The target was the bacterial ribonuclease VapC.

Target sequence: MKVLIDTNRYVDFCRGDPGVTEILGRAERIAMPFVSLAELRAGFRCGTLGRRNESTLLRFLSSSRVQVLYPDEQTTHSYTGLFAQLRAQGTPIPTNDLWIAALAVQHGLFLCSRDAHFDHLPQLART

Starting minibinder sequence: NLDDDGKPKPGDSPEVRVFRKELRKLLRKYDRVESKEMKFLLKVDRILDANGGNQKFVKKLLKYAKKKLAKFRKVVRKLERQADKVERKIKAAQ

This is the structural model for those sequences.
Amino acid sequence: MKVLIDTNRYVDFCRGDPGVTEILGRAERIAMPFVSLAELRAGFRCGTLGRRNESTLLRFLSSSRVQVLYPDEQTTHSYTGLFAQLRAQGTPIPTNDLWIAALAVQHGLFLCSRDAHFDHLPQLART
Amino acid sequence: NLDDDGKPKPGDSPEVRVFRKELRKLLRKYDRVESKEMKFLLKVDRILDANGGNQKFVKKLLKYAKKKLAKFRKVVRKLERQADKVERKIKAAQ
């Protein structure tokens, strides 16, 4: 399984959540979307994550199974298709969540997230 | 925790080796179901991308996709429970 993990599930993992720990342990590849990396770093800088430190994040990112995913031109095509669908449905989601969804579809990743916004996109593989 | 990938380990008792073999079979079934789910969802996404401006079509396709996903998720949850049970047996036998 190739997994895309969001900010909240990363925090759950750091707190020892057994479900997330099992998912990440079985994963062949673990991706973190660029927006989740930014949210974590902002949270560390602003103290909103209880001073969870960047050194823990750097250790996580140093694993050979872990990478950060950044958008490319193909990401914008996935983004646009999802945007049009959400608009037609009348179910907007936050921009960061839309980028996460675009990366998940583009790369064929199982999204590890507890965010209900992704329920509006049933074509997203979830774990 | 995925401490146990079902591979044989040195010093395993015969009982633990049987449980590890069972775990490997469950994990292979789990992987096959997840691959089928991914292929289905990518197909759904391609169809939505081609037709995303049609509200009626989007609604009908998503209703169909949700029903099929519920079947995939039932199978996945069953396999997860079976694997968890086998992992607990391995831990108890060590």

All structures and binding effects here were predicted by a model, and experiments might show otherwise.

## Candidate 1: L62→S

The change L62→S, in the binder's second helix, ranked lower than the starting design. Leucine had rested against the target's P122, whereas the serine variant could not be placed reliably on VapC. Serine is short and polar, so it probably made a poor cover for the nonpolar proline ring.

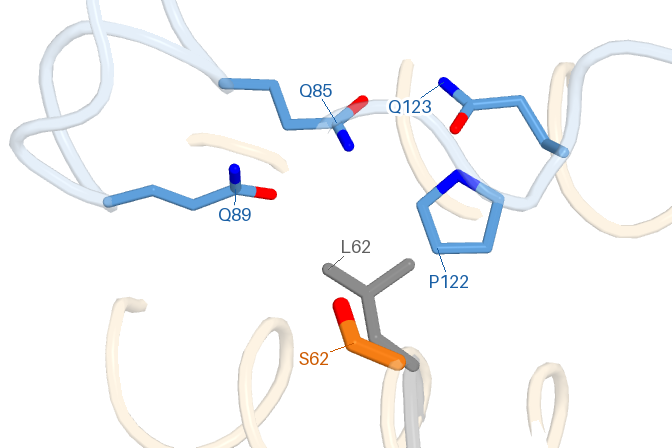
L62→S overlaid on the earlier pose, with the old side chain gray, the new one orange, and target residues Q85, Q89, P122 and Q123 blue. Throughout, dashed lines are the polar contacts of just the one model drawn; the description keeps to bonds found in a majority of the models.

## Candidate 2: L2→D and K29→I

Together, L2→D and K29→I were predicted to impair binding. L2, in the binder's opening loop, had lain against target residues E22, G25 and R26, while K29 in the first helix had no steady partner. No dependable binding mode emerged. An aspartate near E22 may have been repelled, but the two changes were not separated.

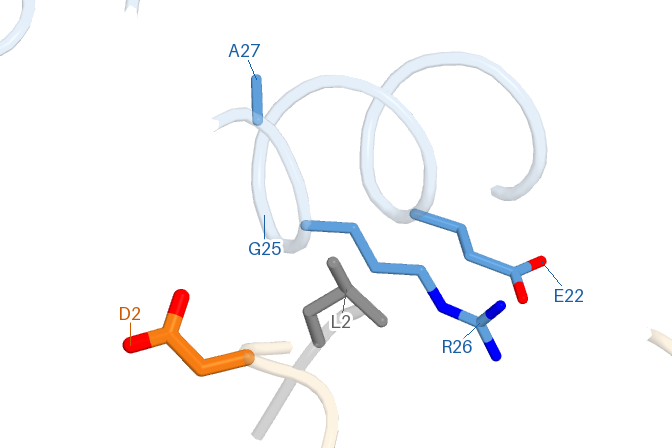
L2→D beside target residues E22, G25, R26 and A27.

## Candidate 3: K66→F

Predicted affinity was lower with K66→F in the second helix. The lysine had leaned on the target's P122, and the variant's placement was uncertain. Aromatic rings often pair well with proline, but a rigid ring perhaps fitted this spot less easily than a flexible chain.

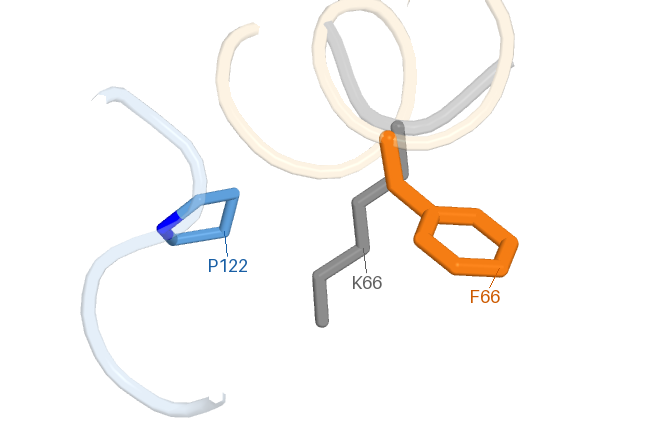
K66→F superimposed on the earlier pose, next to target P122.

## Candidate 4: G52→S and L62→F

Combining G52→S with L62→F had a negative predicted effect. G52, in the loop between the binder's helices, had only grazed target residues A84 and A88, while L62 had covered the target's P122. No reliable arrangement was found. With both serine and phenylalanine appearing in poorer candidates, position 62 may have preferred leucine's shape, although losing the flexible glycine could also explain this result.

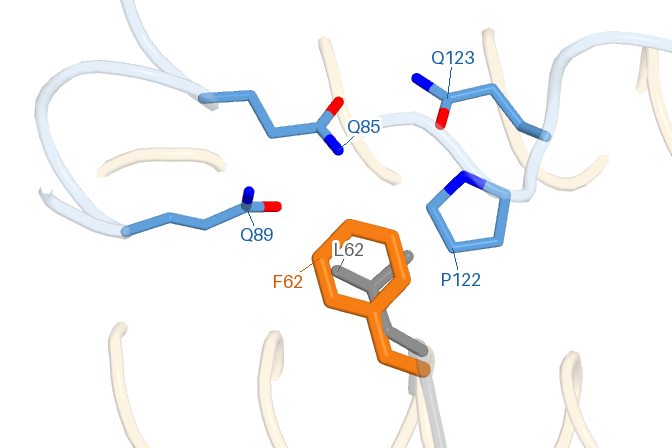
L62→F overlaid on the earlier pose, among target residues Q85, Q89, P122 and Q123.

## Candidate 5: L2→D and D84→R

The pair L2→D and D84→R ranked lower than the incumbent, still the starting design. D84, in the second helix, had sat near the target's similarly charged E22, so arginine looked chemically suitable, yet the complex was poorly defined. L2→D had now appeared in two setbacks, suggesting, without proving, that removing leucine from target residues E22, G25 and R26 was costly.

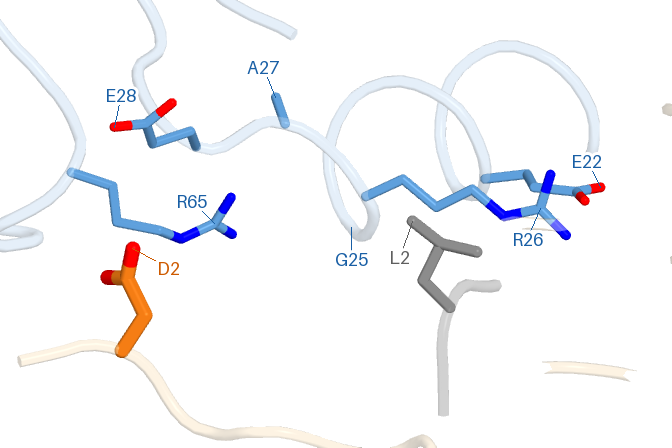
L2→D placed on the earlier pose, with target residues E22, G25, R26, A27, E28 and R65.

## Candidate 6: A83→S

A83→S, late in the second helix, was predicted to impair binding. The alanine had made no lasting contact with VapC, and the variant had no trustworthy placement, so contacts did not explain the result. Serine's weaker tendency to form helices was one possible cause.

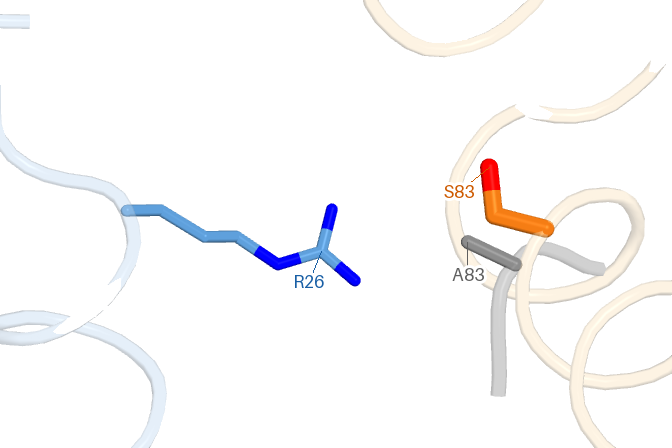
A83→S shown with the target's R26.

## Candidate 7: D49→Q

With D49→Q in the first helix, predicted affinity was higher. Aspartate and glutamine both merely brushed the target's G81, so no new contact accounted for the gain. Removing a charge at the edge of the interface may have helped, as may glutamine's greater preference for helices. This candidate became the incumbent.

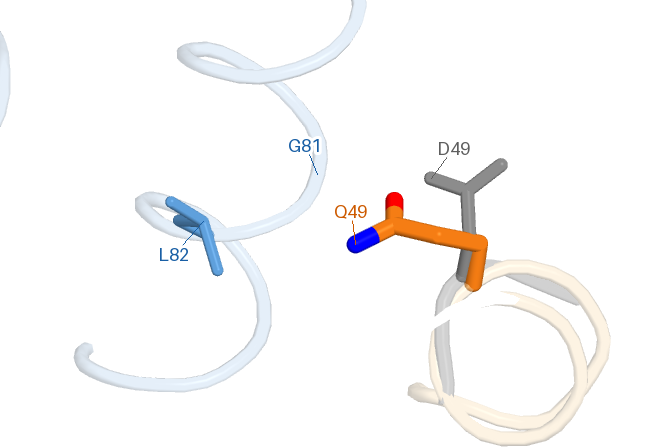
D49→Q near target residues G81 and L82.

## Candidate 8: M38→V

The predicted effect of M38→V was strongly negative. From the first helix, methionine had reached across target residues G108, L109, F110 and A125, a largely nonpolar patch. With valine, the binder had no well-defined position. A short side chain that branches next to the backbone probably could not span that surface.

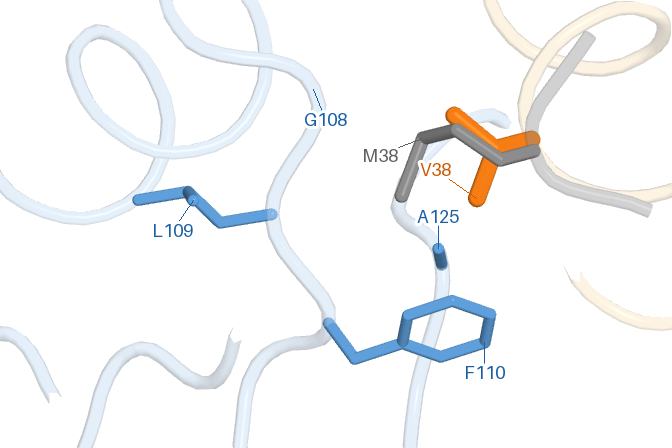
M38→V facing target residues G108, L109, F110 and A125.

## Candidate 9: M38→L

M38→L ranked far lower than the incumbent. Leucine retained the hydrophobicity and roughly the size of methionine, yet gave no credible fit against the patch around the target's F110. Taken with the valine result, this suggested that the site depended on methionine's long, flexible, unbranched shape.

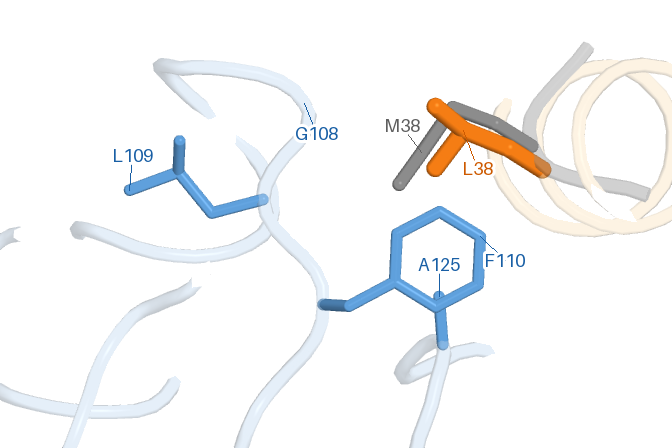
M38→L with target residues G108, L109, F110 and A125.

## Candidate 10: R73→L

Predicted affinity was much lower after R73→L in the second helix. In the incumbent, this arginine only skimmed the target's R126, although it had hydrogen-bonded to that residue's backbone in the starting design. The leucine variant's position was unresolved. So light a contact hardly explained the size of the loss, but a long polar side chain may have suited the exposed backbone there.

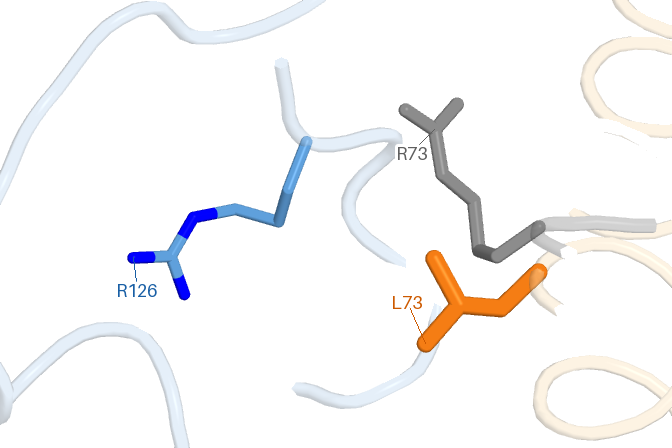
R73→L next to target R126.

## Candidate 11: L48→R

L48→R, in the first helix, was predicted to impair binding severely. Leucine had nestled against the target's Q123, and no convincing complex formed with arginine. A plausible reason was the cost of partly burying a charge without an opposite charge to balance it.

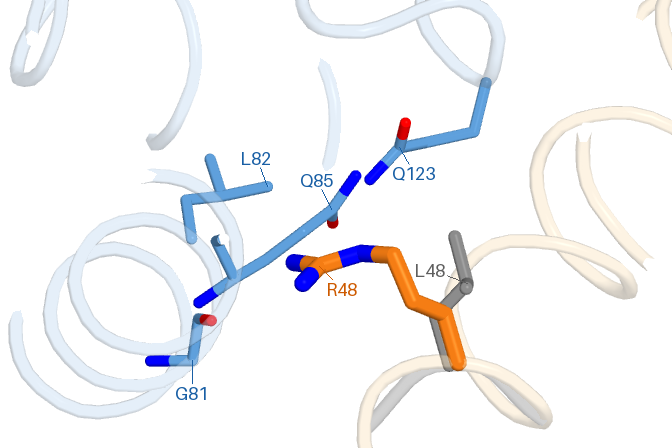
L48→R superimposed on the earlier pose, near target residues G81, L82, Q85 and Q123.

## Candidate 12: L69→K

L69→K, in the second helix, ranked far higher. Leucine had made only glancing contact with the target's P122, whereas lysine formed hydrogen bonds to the backbone of target residues P122 and L124. Backbone carbonyls can accept hydrogen bonds even when their side chains are nonpolar, and supplying a donor probably anchored this loop. The new incumbent carried both D49→Q and L69→K.

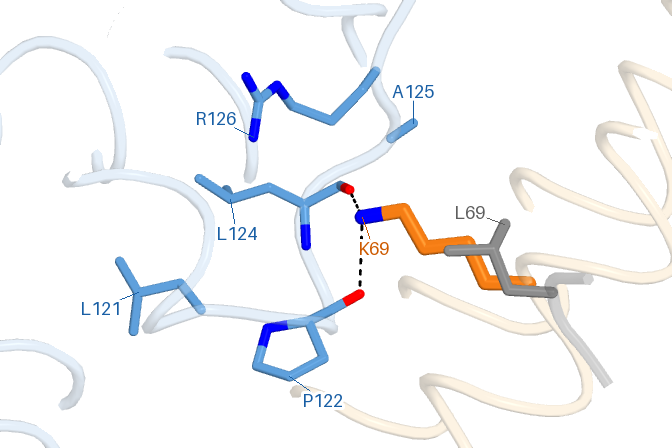
L69→K alongside target residues L121, P122, L124, A125 and R126.

## Candidate 13: L41→S and L48→Y

Making L41→S and L48→Y together in the first helix left predicted affinity about the same. L41 had lain against target residues Q123 and A125; serine stayed in contact with A125 and hydrogen-bonded to the backbone of both. At binder position 48, tyrosine met the target's Q85 in place of Q123. Each change may have been neutral, or their effects may have cancelled. Neither was kept.

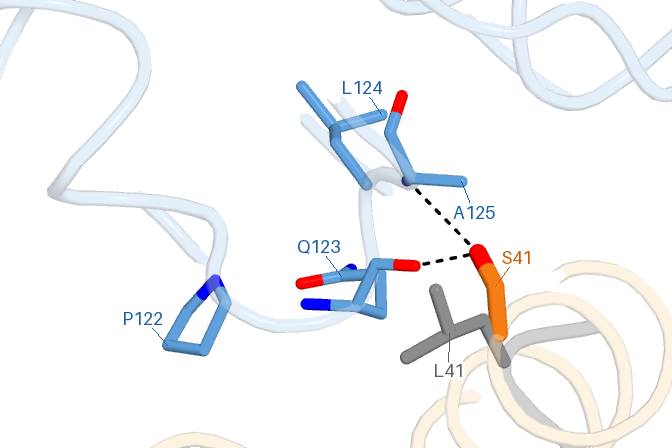
L41→S beside target residues P122, Q123, L124 and A125.

## Candidate 14: A65→Q

A65→Q had a strongly negative predicted effect. This second-helix alanine had sat just within reach of the target's P122, and the glutamine variant could not be positioned with confidence. A faint contact need not mean spare room: the larger side chain may have crowded the target loop held by the binder's K69.

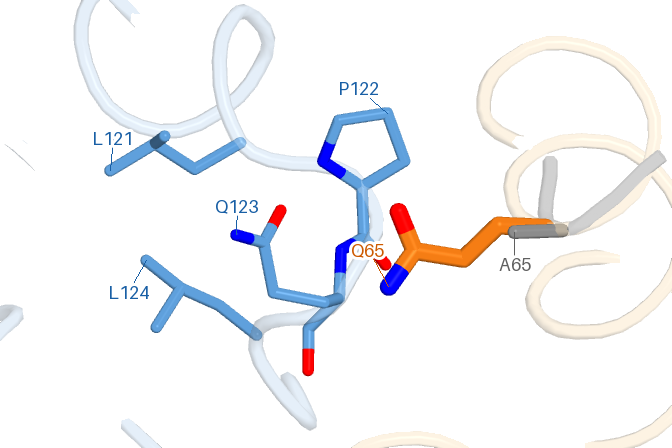
A65→Q overlaid on the earlier pose, with target residues L121, P122, Q123 and L124.

## Candidate 15: D3→A and Y30→L

D3→A and Y30→L were jointly predicted to improve binding. In the opening loop, D3 had lacked a stable partner, but alanine settled against target residues G25 and R26, with a backbone-to-backbone hydrogen bond to G25. In the first helix, Y30 had scarcely reached the target's M1, whereas leucine lay against R26. Elsewhere, binder L2 gained contact with target R65, and binder L42 lost contact with target V105.

Smaller nonpolar side chains may have allowed a closer fit around R26, though neither change could be credited alone. Both passed into the incumbent.

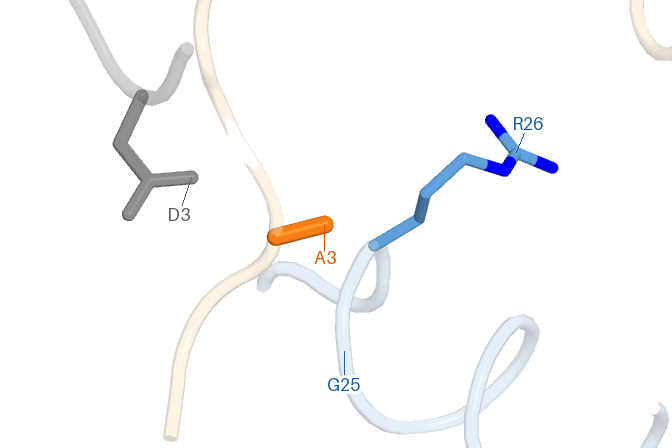
D3→A near target residues G25 and R26, with the old binder overlaid on the new pose.

## Candidate 16: A3→I

A3→I ranked about level with the incumbent and was not retained. Isoleucine rested on the target's E22, giving up alanine's contacts with G25 and R26, including the hydrogen bond. Binder K66 gained contact with target P122, while binder L2 left target R65. The backbone bond therefore appeared dispensable, or at least replaceable.

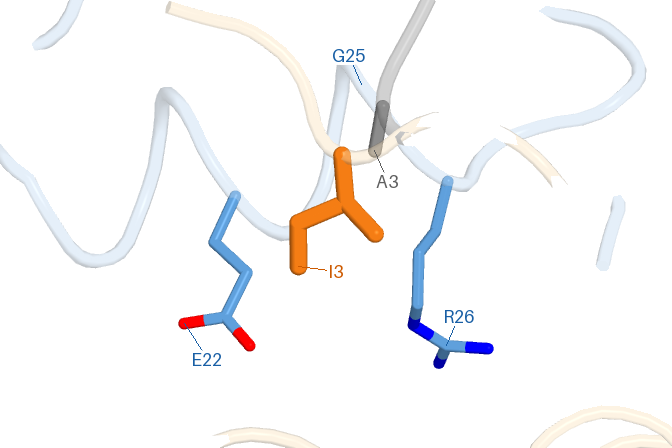
A3→I with target residues E22, G25 and R26.

## Candidate 17: Q49→Y

The predicted effect of Q49→Y was roughly neutral, so glutamine stayed. Tyrosine lay against the target's G81, as glutamine by now did in the incumbent. Binder residues L42 and K66 picked up contacts with target V105 and P122, respectively, without evident benefit. Position 49 seemed to have room for a ring but no need of one.

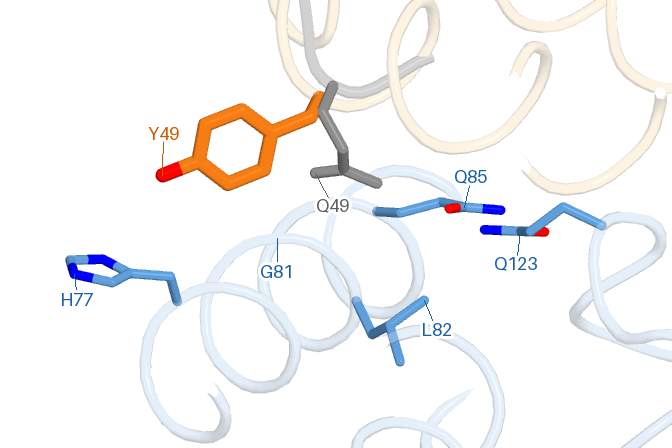
Q49→Y among target residues H77, G81, L82, Q85 and Q123.

## Candidate 18: D84→R

On its own, D84→R left predicted affinity essentially unchanged. Arginine replaced the like-charge pairing with a salt bridge to the target's E22, and binder L42 regained target V105. However, binder L2 lost target R65, and binder A3 lost its hydrogen bond to target G25. These losses may have offset the gain, or an exposed salt bridge may have been worth little in competition with water. The incumbent stood.

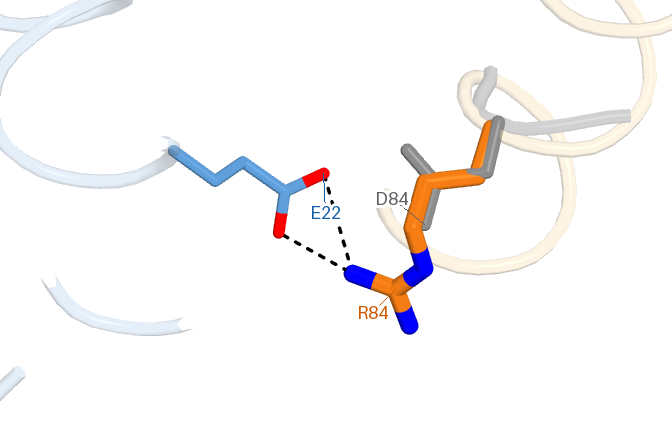
D84→R opposite the target's E22.

## Candidate 19: Q49→H

Q49→H ranked about the same as the incumbent and was not carried forward. Histidine only lightly touched target residues H77 and G81, where glutamine had rested on G81, and binder L42 again met target V105. Since glutamine, tyrosine and histidine fared alike, the earlier gain at this position probably came from removing aspartate.

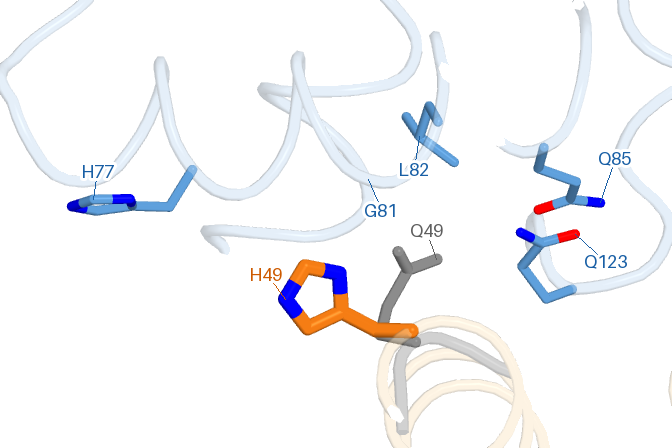
Q49→H near target residues H77, G81, L82, Q85 and Q123.

## The final design

Candidate 15 was the best overall. It carried D3→A, Y30→L, D49→Q and L69→K, had a confidently modelled interface, and ranked far higher than the starting design.

Final sequence: NLADDGKPKPGDSPEVRVFRKELRKLLRKLDRVESKEMKFLLKVDRILQANGGNQKFVKKLLKYAKKKKAKFRKVVRKLERQADKVERKIKAAQ

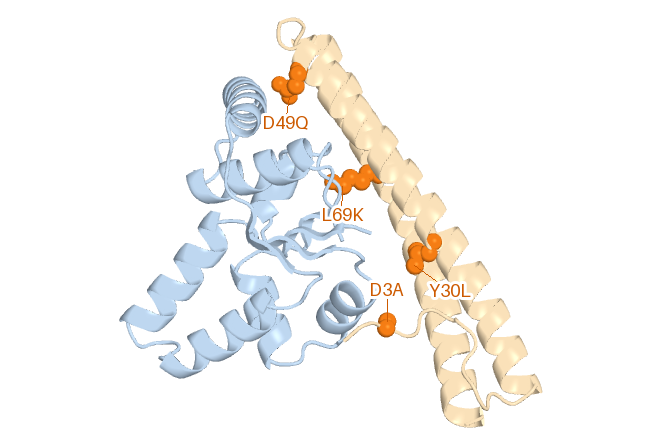
The whole final complex, with the target pale blue, the binder pale orange, and side chains that differ from the start as orange spheres.

## What VapC wanted from a binder

The predictions favored close engagement of the target loop from P122 to R126. Its backbone was best served by long hydrogen-bond donors, lysine at binder position 69 and arginine at 73, each far preferred to leucine. Around them, the binder's L62 covered target P122, and its L41, V44, D45 and L48 surrounded target Q123, with D45 adding a hydrogen bond. The neighboring target patch of G108, L109, F110 and A125 favored methionine at binder position 38.

Near the target's G25 and R26, the predictions favored alanine at binder position 3 together with leucine at 30, in a design where binder E34 also formed a salt bridge to R26. Binder position 49 accepted several largely uncharged side chains.

On the binder, the predictions argued against branched replacements for M38, arginine at 48, aspartate at 49, serine at 62 or 83, added bulk at 65, phenylalanine at 66 and, less certainly, aspartate at 2. Extra contacts, even a salt bridge to the target's E22, did not by themselves raise predicted affinity. The largest gain came from giving the target's backbone a hydrogen-bond donor that could reach it.